# Mutating a nanobody against a LEA-2 domain protein

Target sequence: MKTGVKIGTAVAGTGFSLGLFGLWFSNQIDYQPISIQVHTISATAINFKVVFSVENPTQFNVKVSKQFYEIFIAGHLVSKASAEQSFRVMKRGTSTLLVDLQIKFDDIKEKIPAFNGVDMMLLNDLQVTVSGKLSAKIGVLPVFPIPIRSYFTIGDLL

Starting nanobody: QVQLVESGGGLVQAGGSLRLSCVVSGSVSSFAPFGWYRQAPGKQRELVAAIVIADLTSYVDSVKGRFTISKDNAKKTVYLQMNSLKPEDTADYFCNLYQRRGGTLNVWGQGTQVTVSS

Here is the predicted structure of the unmutated complex.
Amino acid sequence: MKTGVKIGTAVAGTGFSLGLFGLWFSNQIDYQPISIQVHTISATAINFKVVFSVENPTQFNVKVSKQFYEIFIAGHLVSKASAEQSFRVMKRGTSTLLVDLQIKFDDIKEKIPAFNGVDMMLLNDLQVTVSGKLSAKIGVLPVFPIPIRSYFTIGDLL
Amino acid sequence: QVQLVESGGGLVQAGGSLRLSCVVSGSVSSFAPFGWYRQAPGKQRELVAAIVIADLTSYVDSVKGRFTISKDNAKKTVYLQMNSLKPEDTADYFCNLYQRRGGTLNVWGQGTQVTVSS
């Protein structure tokens, strides 16, 4: 018999044990950013992938159904992306997640406060943060969104 | 393999103009970031202007409105147009390519001297 304490309340009849188990499960999933792969650079944008290794040390197979990403440069949100591609991490297994992303040069110019006197090294050293949330299920049971993050610099893309 | 050669420096009266050129030899991306730096005697090297593409440039405040950085990809050349020159612009001017993708490539030219007389 399962007993649990419900933390959230919006779907009371169906969510009473999901909060605790879902949070525990999501907390077990580990990830490692592996690499950044630049596909194309055009006059308007940089198209690239961030590659993650996702480890599932649990006894449960998990399926990621939706992915949501935000891209920050120097702490400013410059882009959002989502993906619907199904992605599985088997019990006691590891899988590779490839995330297709784009940064538009107009978004850099518009969304980062004007900088003046920026050293070429400072331009290359502007921090990029890719912050993601993975919506996942064990069978039909949704779990807490699994966070993933990668940190790198503008210089890593150019 | 990649080399940068600056030219166009010299002696000029205050209020005058010079155009510096930085010729790139070797294979370099059309989107590689370039900068012009300067170093006056007894001072640290400072950024003057940087460029990635025509519409993505940066300038130090002291040269805004007077200096313009540009690229000609067909000629593999980066330019610094310097107008309304002042004695405080006197320095060695260096071109820099700092490309980190695919391994760090940090290349400097040997510099070209600009002297602005009052």

The target is a late embryogenesis abundant (LEA-2 subgroup) domain-containing protein from Parvicella tangerina. The site combines helical residues, among them Phe105, Gly117, Met120, Met121, Asn124 and Gly155 to Leu157, with strand residues Val38, Ile41 and Thr153 and loop residues such as Ala43, Asn116 and Leu158.

All mutations are in the nanobody, which is numbered sequentially rather than by an antibody scheme. Every structure here, and every gain, loss or tie, is computed rather than measured. The starting design is the first running best.

## Variant 1

With leucine in place of Phe31, phenylalanine in place of Pro33, tryptophan in place of Phe34 and asparagine in place of Tyr59, the variant ranks lower than the running best. In the starting design's CDR1, Phe31 rests against target Ile41 and Ser42, and Pro33 against target Leu158. The variant has no reliable pose, so the loss cannot be traced to one mutation.

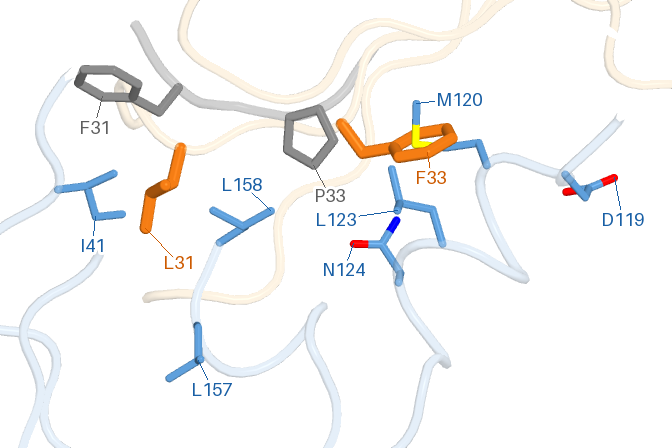
Phe33 and Leu31 overlaid on the earlier pose near target Ile41, Asn124 and Leu158, with old side chains gray, new ones orange and target residues blue. In every panel, a dashed line is a polar contact in that particular model; the text goes by what most predictions agree on, which may be fewer bonds.

## Variant 2

Leucine in place of Pro33 and lysine in place of Arg100 decrease predicted affinity. Arg100, in CDR3, forms a salt bridge with target Asp125 and a hydrogen bond with target Thr153. Lysine keeps the charge, whereas leucine removes proline's backbone constraint, but the complex is too uncertain to show either effect.

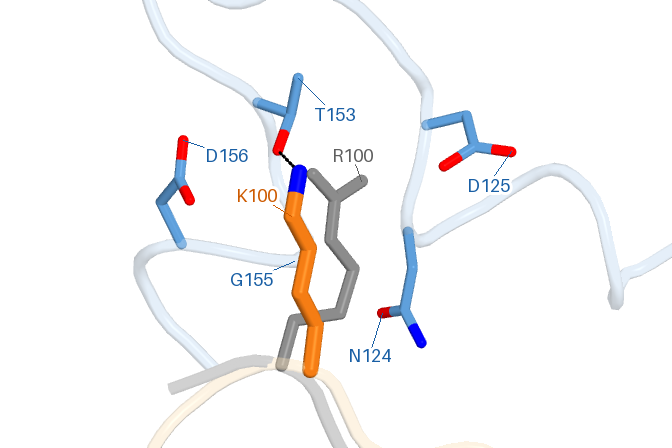
Lysine in place of Arg100, near target Asp125, Thr153 and Asp156.

## Variant 3

Methionine in place of Ile53 and isoleucine in place of Arg101 give weaker predicted binding. Ile53, in CDR2, touches target Phe105. Arg101 lies against target Val38 and Asp156 to Leu158, and hydrogen-bonds to the backbone of Gly155 and Leu157. No dependable pose emerges, though isoleucine plausibly lacks the reach and polar tip for that role.

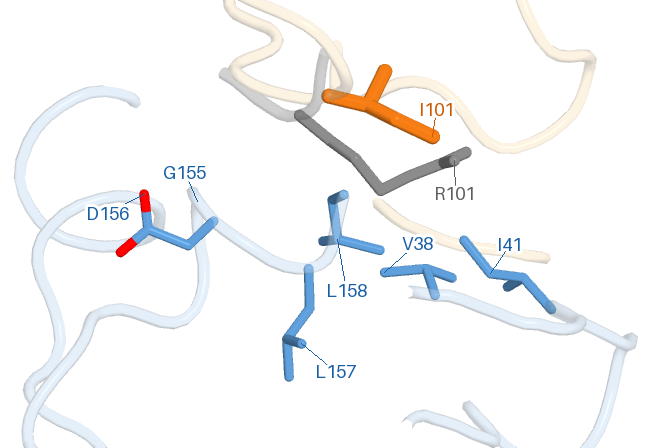
Isoleucine in place of Arg101, overlaid on the earlier pose near target Val38 and Gly155 to Leu158.

## Variant 4

This variant, with leucine in place of Phe31 and histidine in place of Phe34, ranks lower. Its placement is unresolved. Phe34 has no stable contact with the target, so any effect there may act through the nanobody's own fold.

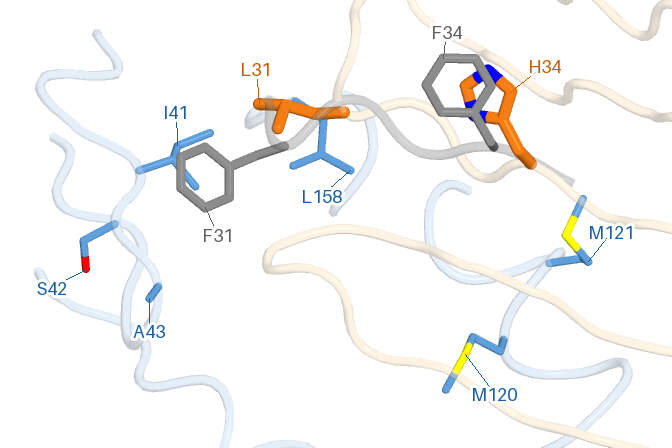
Leu31 and His34, with target Ile41, Ser42, Met120 and Met121.

## Variant 5

The mutations are isoleucine in place of Pro33, threonine in place of Leu56, proline in place of Ser58 and leucine in place of Gln99. Predicted affinity decreases. In the running best, Leu56 and Ser58 of CDR2 meet target Phe105 and Phe115, respectively. Proline could distort the backbone at 58, but without a credible pose this is conjecture.

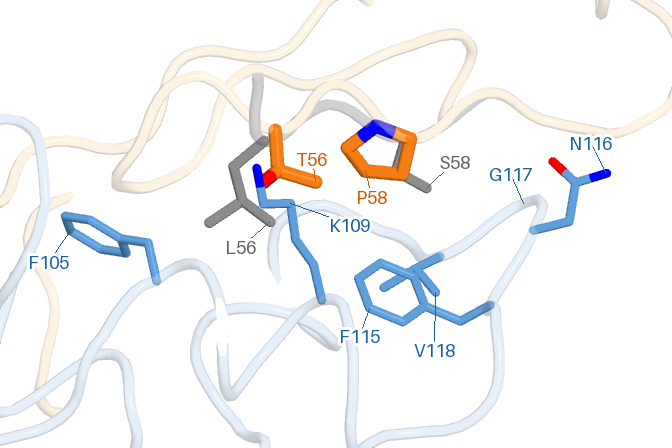
Thr56 and Pro58 overlaid on the earlier pose near target Phe105, Phe115 and Gly117.

## Variant 6

Given leucine in place of Gly35 and tryptophan in place of Tyr59, the nanobody is predicted to bind more weakly. Gly35 makes no consistent target contact, and Tyr59 bonds to target Gly117 backbone to backbone. Both mutations add bulk and may cause crowding, although no trustworthy complex is available to check.

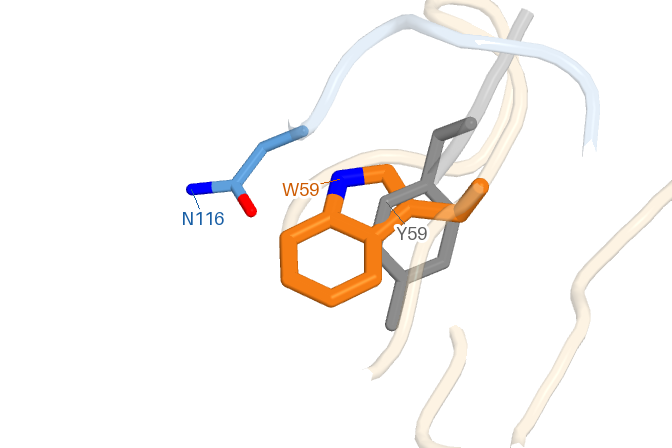
Tryptophan in place of Tyr59, near target Asn116.

## Variant 7

Leucine in place of Phe34 and methionine in place of Ile51 leave the ranking about level. Neither original residue holds the target; Leu34 only grazes target Met120, and Met51 stays uninvolved. Nanobody Ser58 gains a hydrogen bond to the backbone of target Gly117, while Tyr98 loses its backbone bond to target Asn124. The mutations are not kept.

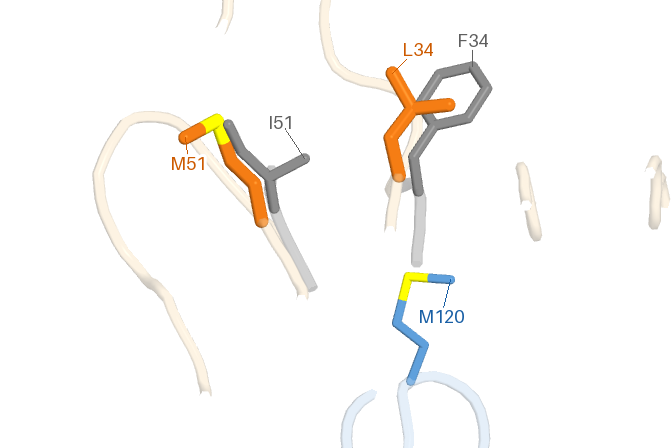
Leu34 and Met51, with target Met120.

## Variant 8

With serine in place of Pro33 and glycine in place of Asp55, predicted affinity decreases. Pro33 contacts target Leu158, whereas Asp55 merely brushes target Lys109. The new pose is uncertain; both mutations free the backbone and may leave the loops less well organized.

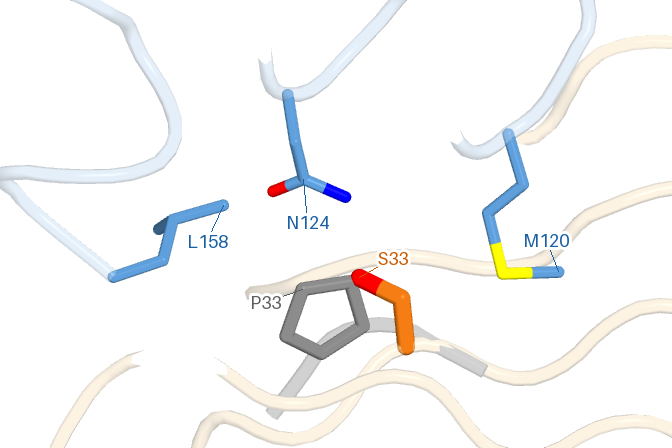
Serine in place of Pro33, near target Met120, Asn124 and Leu158.

## Variant 9

Arginine in place of Phe31 and alanine in place of Ser58 rank lower together. The first brings a long, charged side chain to a position beside hydrophobic target Ile41, and the second removes a hydroxyl near target Phe115. Either could matter, and no firm pose distinguishes them.

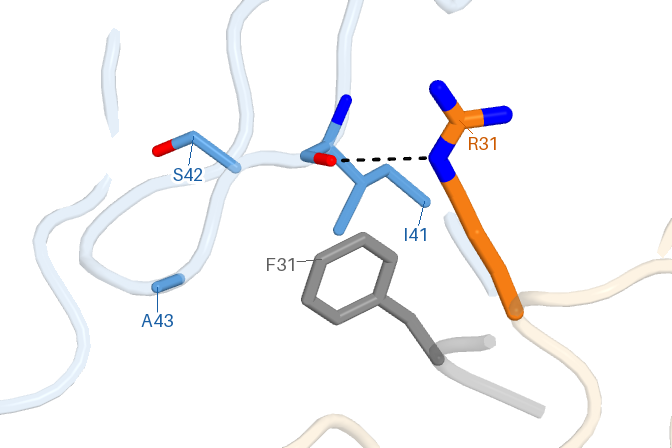
Arginine in place of Phe31, near target Ile41, Ser42 and Ala43.

## Variant 10

Predicted affinity is essentially unchanged by serine in place of Gly102 and glutamate in place of Leu105. Neither CDR3 position engages the target steadily, before or after. Other contacts shuffle: nanobody Ala54 takes over from Leu56 at target Phe105, and new hydrogen bonds to the target backbone accompany lost packing at target Val38 and Leu158. The starting design remains the running best.

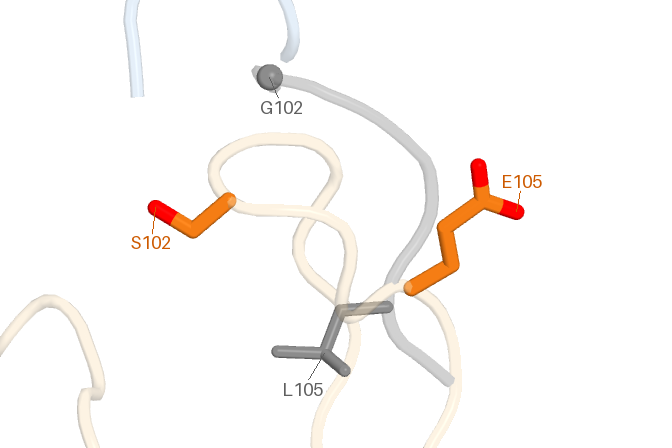
Ser102 and Glu105, with the old nanobody overlaid on the new pose and no target residue close enough to draw.

## Variant 11

This variant carries arginine in place of Phe34, threonine in place of Ile53, aspartate in place of Ser58 and lysine in place of Tyr98. It ranks far higher and becomes the running best, with all four mutations carried forward.

Thr53 keeps isoleucine's contact with target Phe105, and also packs against target Ala43 and hydrogen-bonds to its backbone. Asp58 exchanges serine's contact with target Phe115 for Asn116 and Gly117, bonding to the latter's backbone. Short polar side chains plausibly suit these spots because the target's main chain is within reach.

Lys98 retains the backbone bond to target Asn124 but packs against Met121 instead of Asn124; lysine's hydrocarbon stem can pair with a methionine. Arg34 only skims that same methionine, and unmutated Ser29 gains a hydrogen bond to the backbone of target Leu158. No single mutation can be credited with the gain.

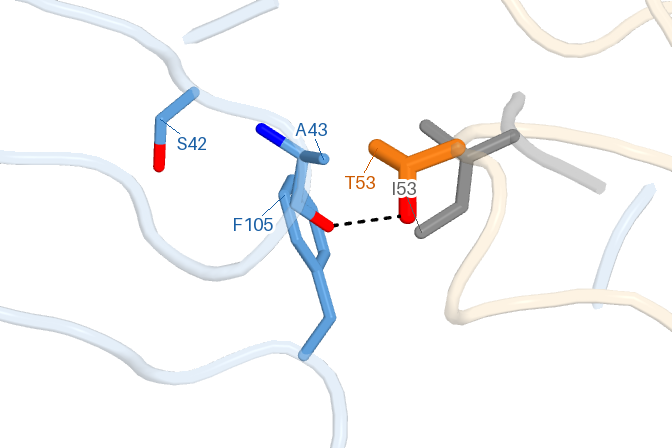
Threonine in place of Ile53, with target Ser42, Ala43 and Phe105.

## Variant 12

Asparagine in place of Pro33 and tyrosine in place of Lys98 decrease predicted affinity sharply. In the running best both positions press on target Met121, and Pro33 also meets target Asn124. The variant cannot be placed reliably, but disturbing two neighbors of one methionine is a possible cause.

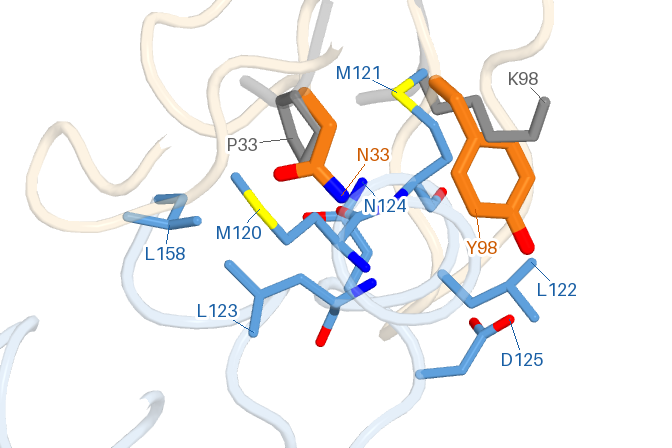
Asn33 and Tyr98 overlaid on the earlier pose near target Met121, Asn124 and Leu158.

## Variant 13

With phenylalanine in place of Ser29, leucine in place of Gly35, isoleucine in place of Thr57 and tyrosine in place of Arg100, the nanobody ranks far lower. Ser29 bonds to target Leu158, Gly35 and Thr57 make only glancing contacts, and Arg100's salt bridge in the running best is with target Asp156. Tyrosine cannot supply that charge, though the unsettled pose leaves the cause open.

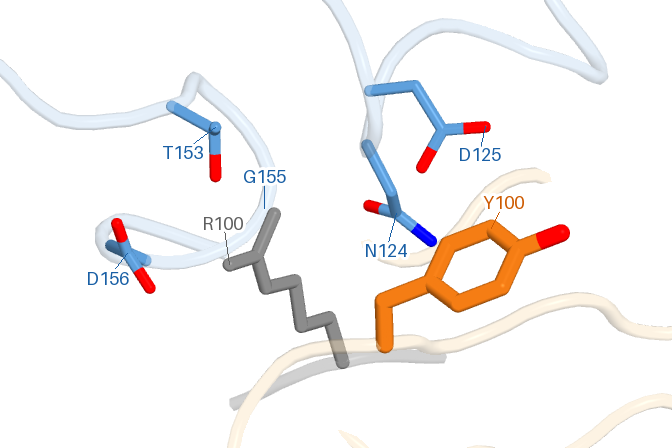
Tyrosine in place of Arg100, overlaid on the earlier pose near target Asn124, Thr153 and Asp156.

## Variant 14

Alanine in place of Ser29 and phenylalanine in place of Arg101 are predicted to make binding much weaker. No convincing complex results. Neither new side chain can form hydrogen bonds, so the links from Ser29 and Arg101 to the backbone of target Leu158 and Leu157 may be at stake.

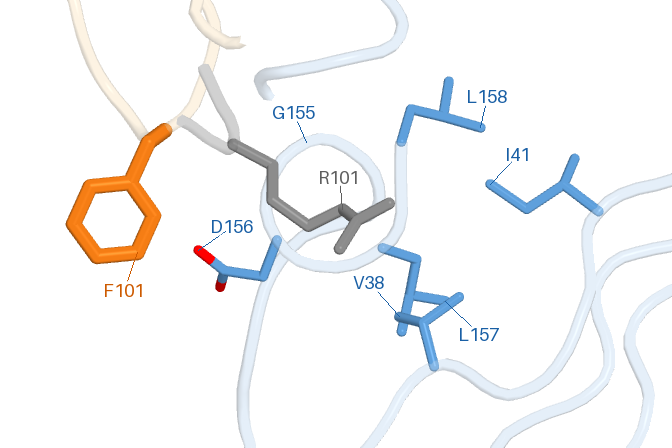
Phenylalanine in place of Arg101, overlaid on the earlier pose near target Val38 and Gly155 to Leu158.

## Variant 15

Serine in place of Phe31 and lysine in place of Arg100 increase predicted affinity, and both pass into the new running best. Ser31 still touches target Ile41 and trades Ser42 for Leu158, which nanobody Val52 now also contacts. An aromatic ring thus appears unnecessary at 31. Lys100 preserves arginine's hydrogen bond to target Thr153 and salt bridge to Asp156, consistent with charge and reach being what matter. Lysine also appeared in variant 2, so that loss may reflect Leu33 or the different background.

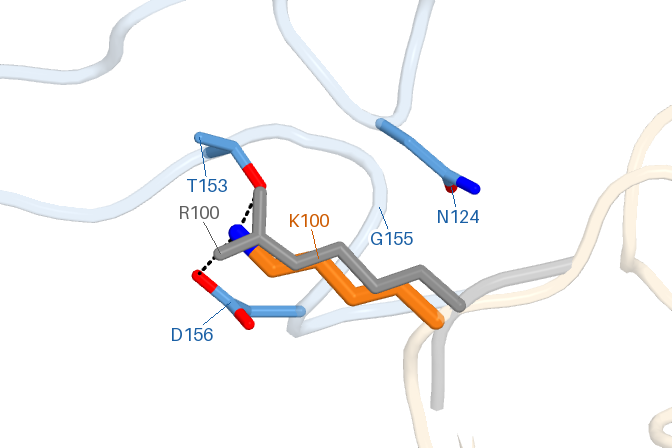
Lysine in place of Arg100, with target Asn124, Thr153, Gly155 and Asp156.

## Variant 16

With asparagine in place of Ser31 and valine in place of Leu56, the nanobody is predicted to bind more tightly, and both mutations are kept. Asn31 holds target Ile41 but not Leu158. The shorter Val56 keeps the hydrophobic contacts with target Phe105 and Met120 and gives up Lys109. Nanobody Tyr37 and Asn96 lose contact with target Met121. These contact losses do not explain the improvement.

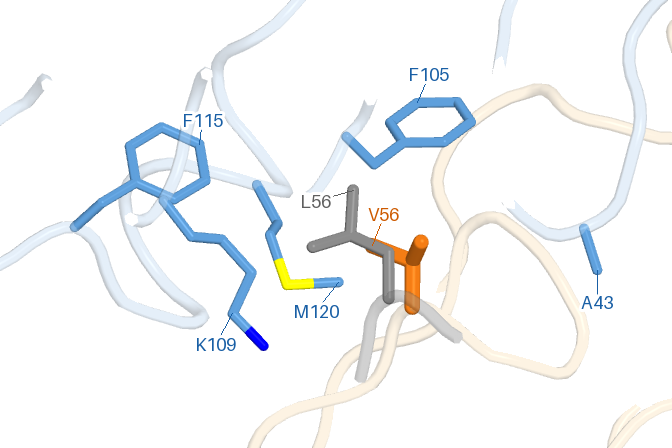
Valine in place of Leu56, with target Phe105, Lys109 and Met120.

## The resulting design

Variant 16 is the overall best, ranking far above the start with a confidently modelled interface. It carries Asn31, Arg34, Thr53, Val56, Asp58, Lys98 and Lys100.

Final nanobody: QVQLVESGGGLVQAGGSLRLSCVVSGSVSSNAPRGWYRQAPGKQRELVAAIVTADVTDYVDSVKGRFTISKDNAKKTVYLQMNSLKPEDTADYFCNLKQKRGGTLNVWGQGTQVTVSS

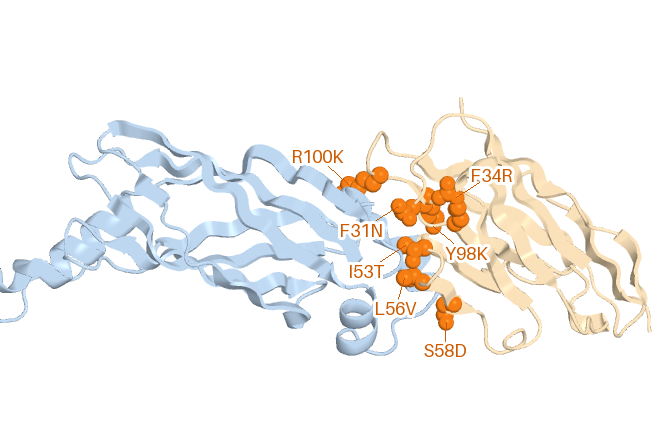
The whole final complex, with the target pale blue, the nanobody pale orange and side chains that differ from the start as orange spheres.

## What this target wants from a binder

The predictions favor compact nonpolar side chains against the target's Phe105, Met120, Met121 and Leu158, supplied by nanobody Pro33, Leu47, Ala50, Val52 and Val56 and joined by the stem of Lys98.

Around that patch, they favor short polar residues that bond to the target's backbone: Ser29 to Leu158, Thr53 to Ala43 and Asp58 to Gly117. Serine or asparagine serves at nanobody position 31, beside target Ile41. In CDR3, they favor a long, positive side chain at 100 for target Thr153 and Asp156, and arginine at 101 along target Gly155 to Leu158.

Every variant that replaces Pro33, puts leucine at 35, or puts isoleucine or an aromatic residue at 100 or 101 ranks lower, as do those with leucine or arginine at 31. None of these mutations is tested alone, so they are changes to avoid provisionally.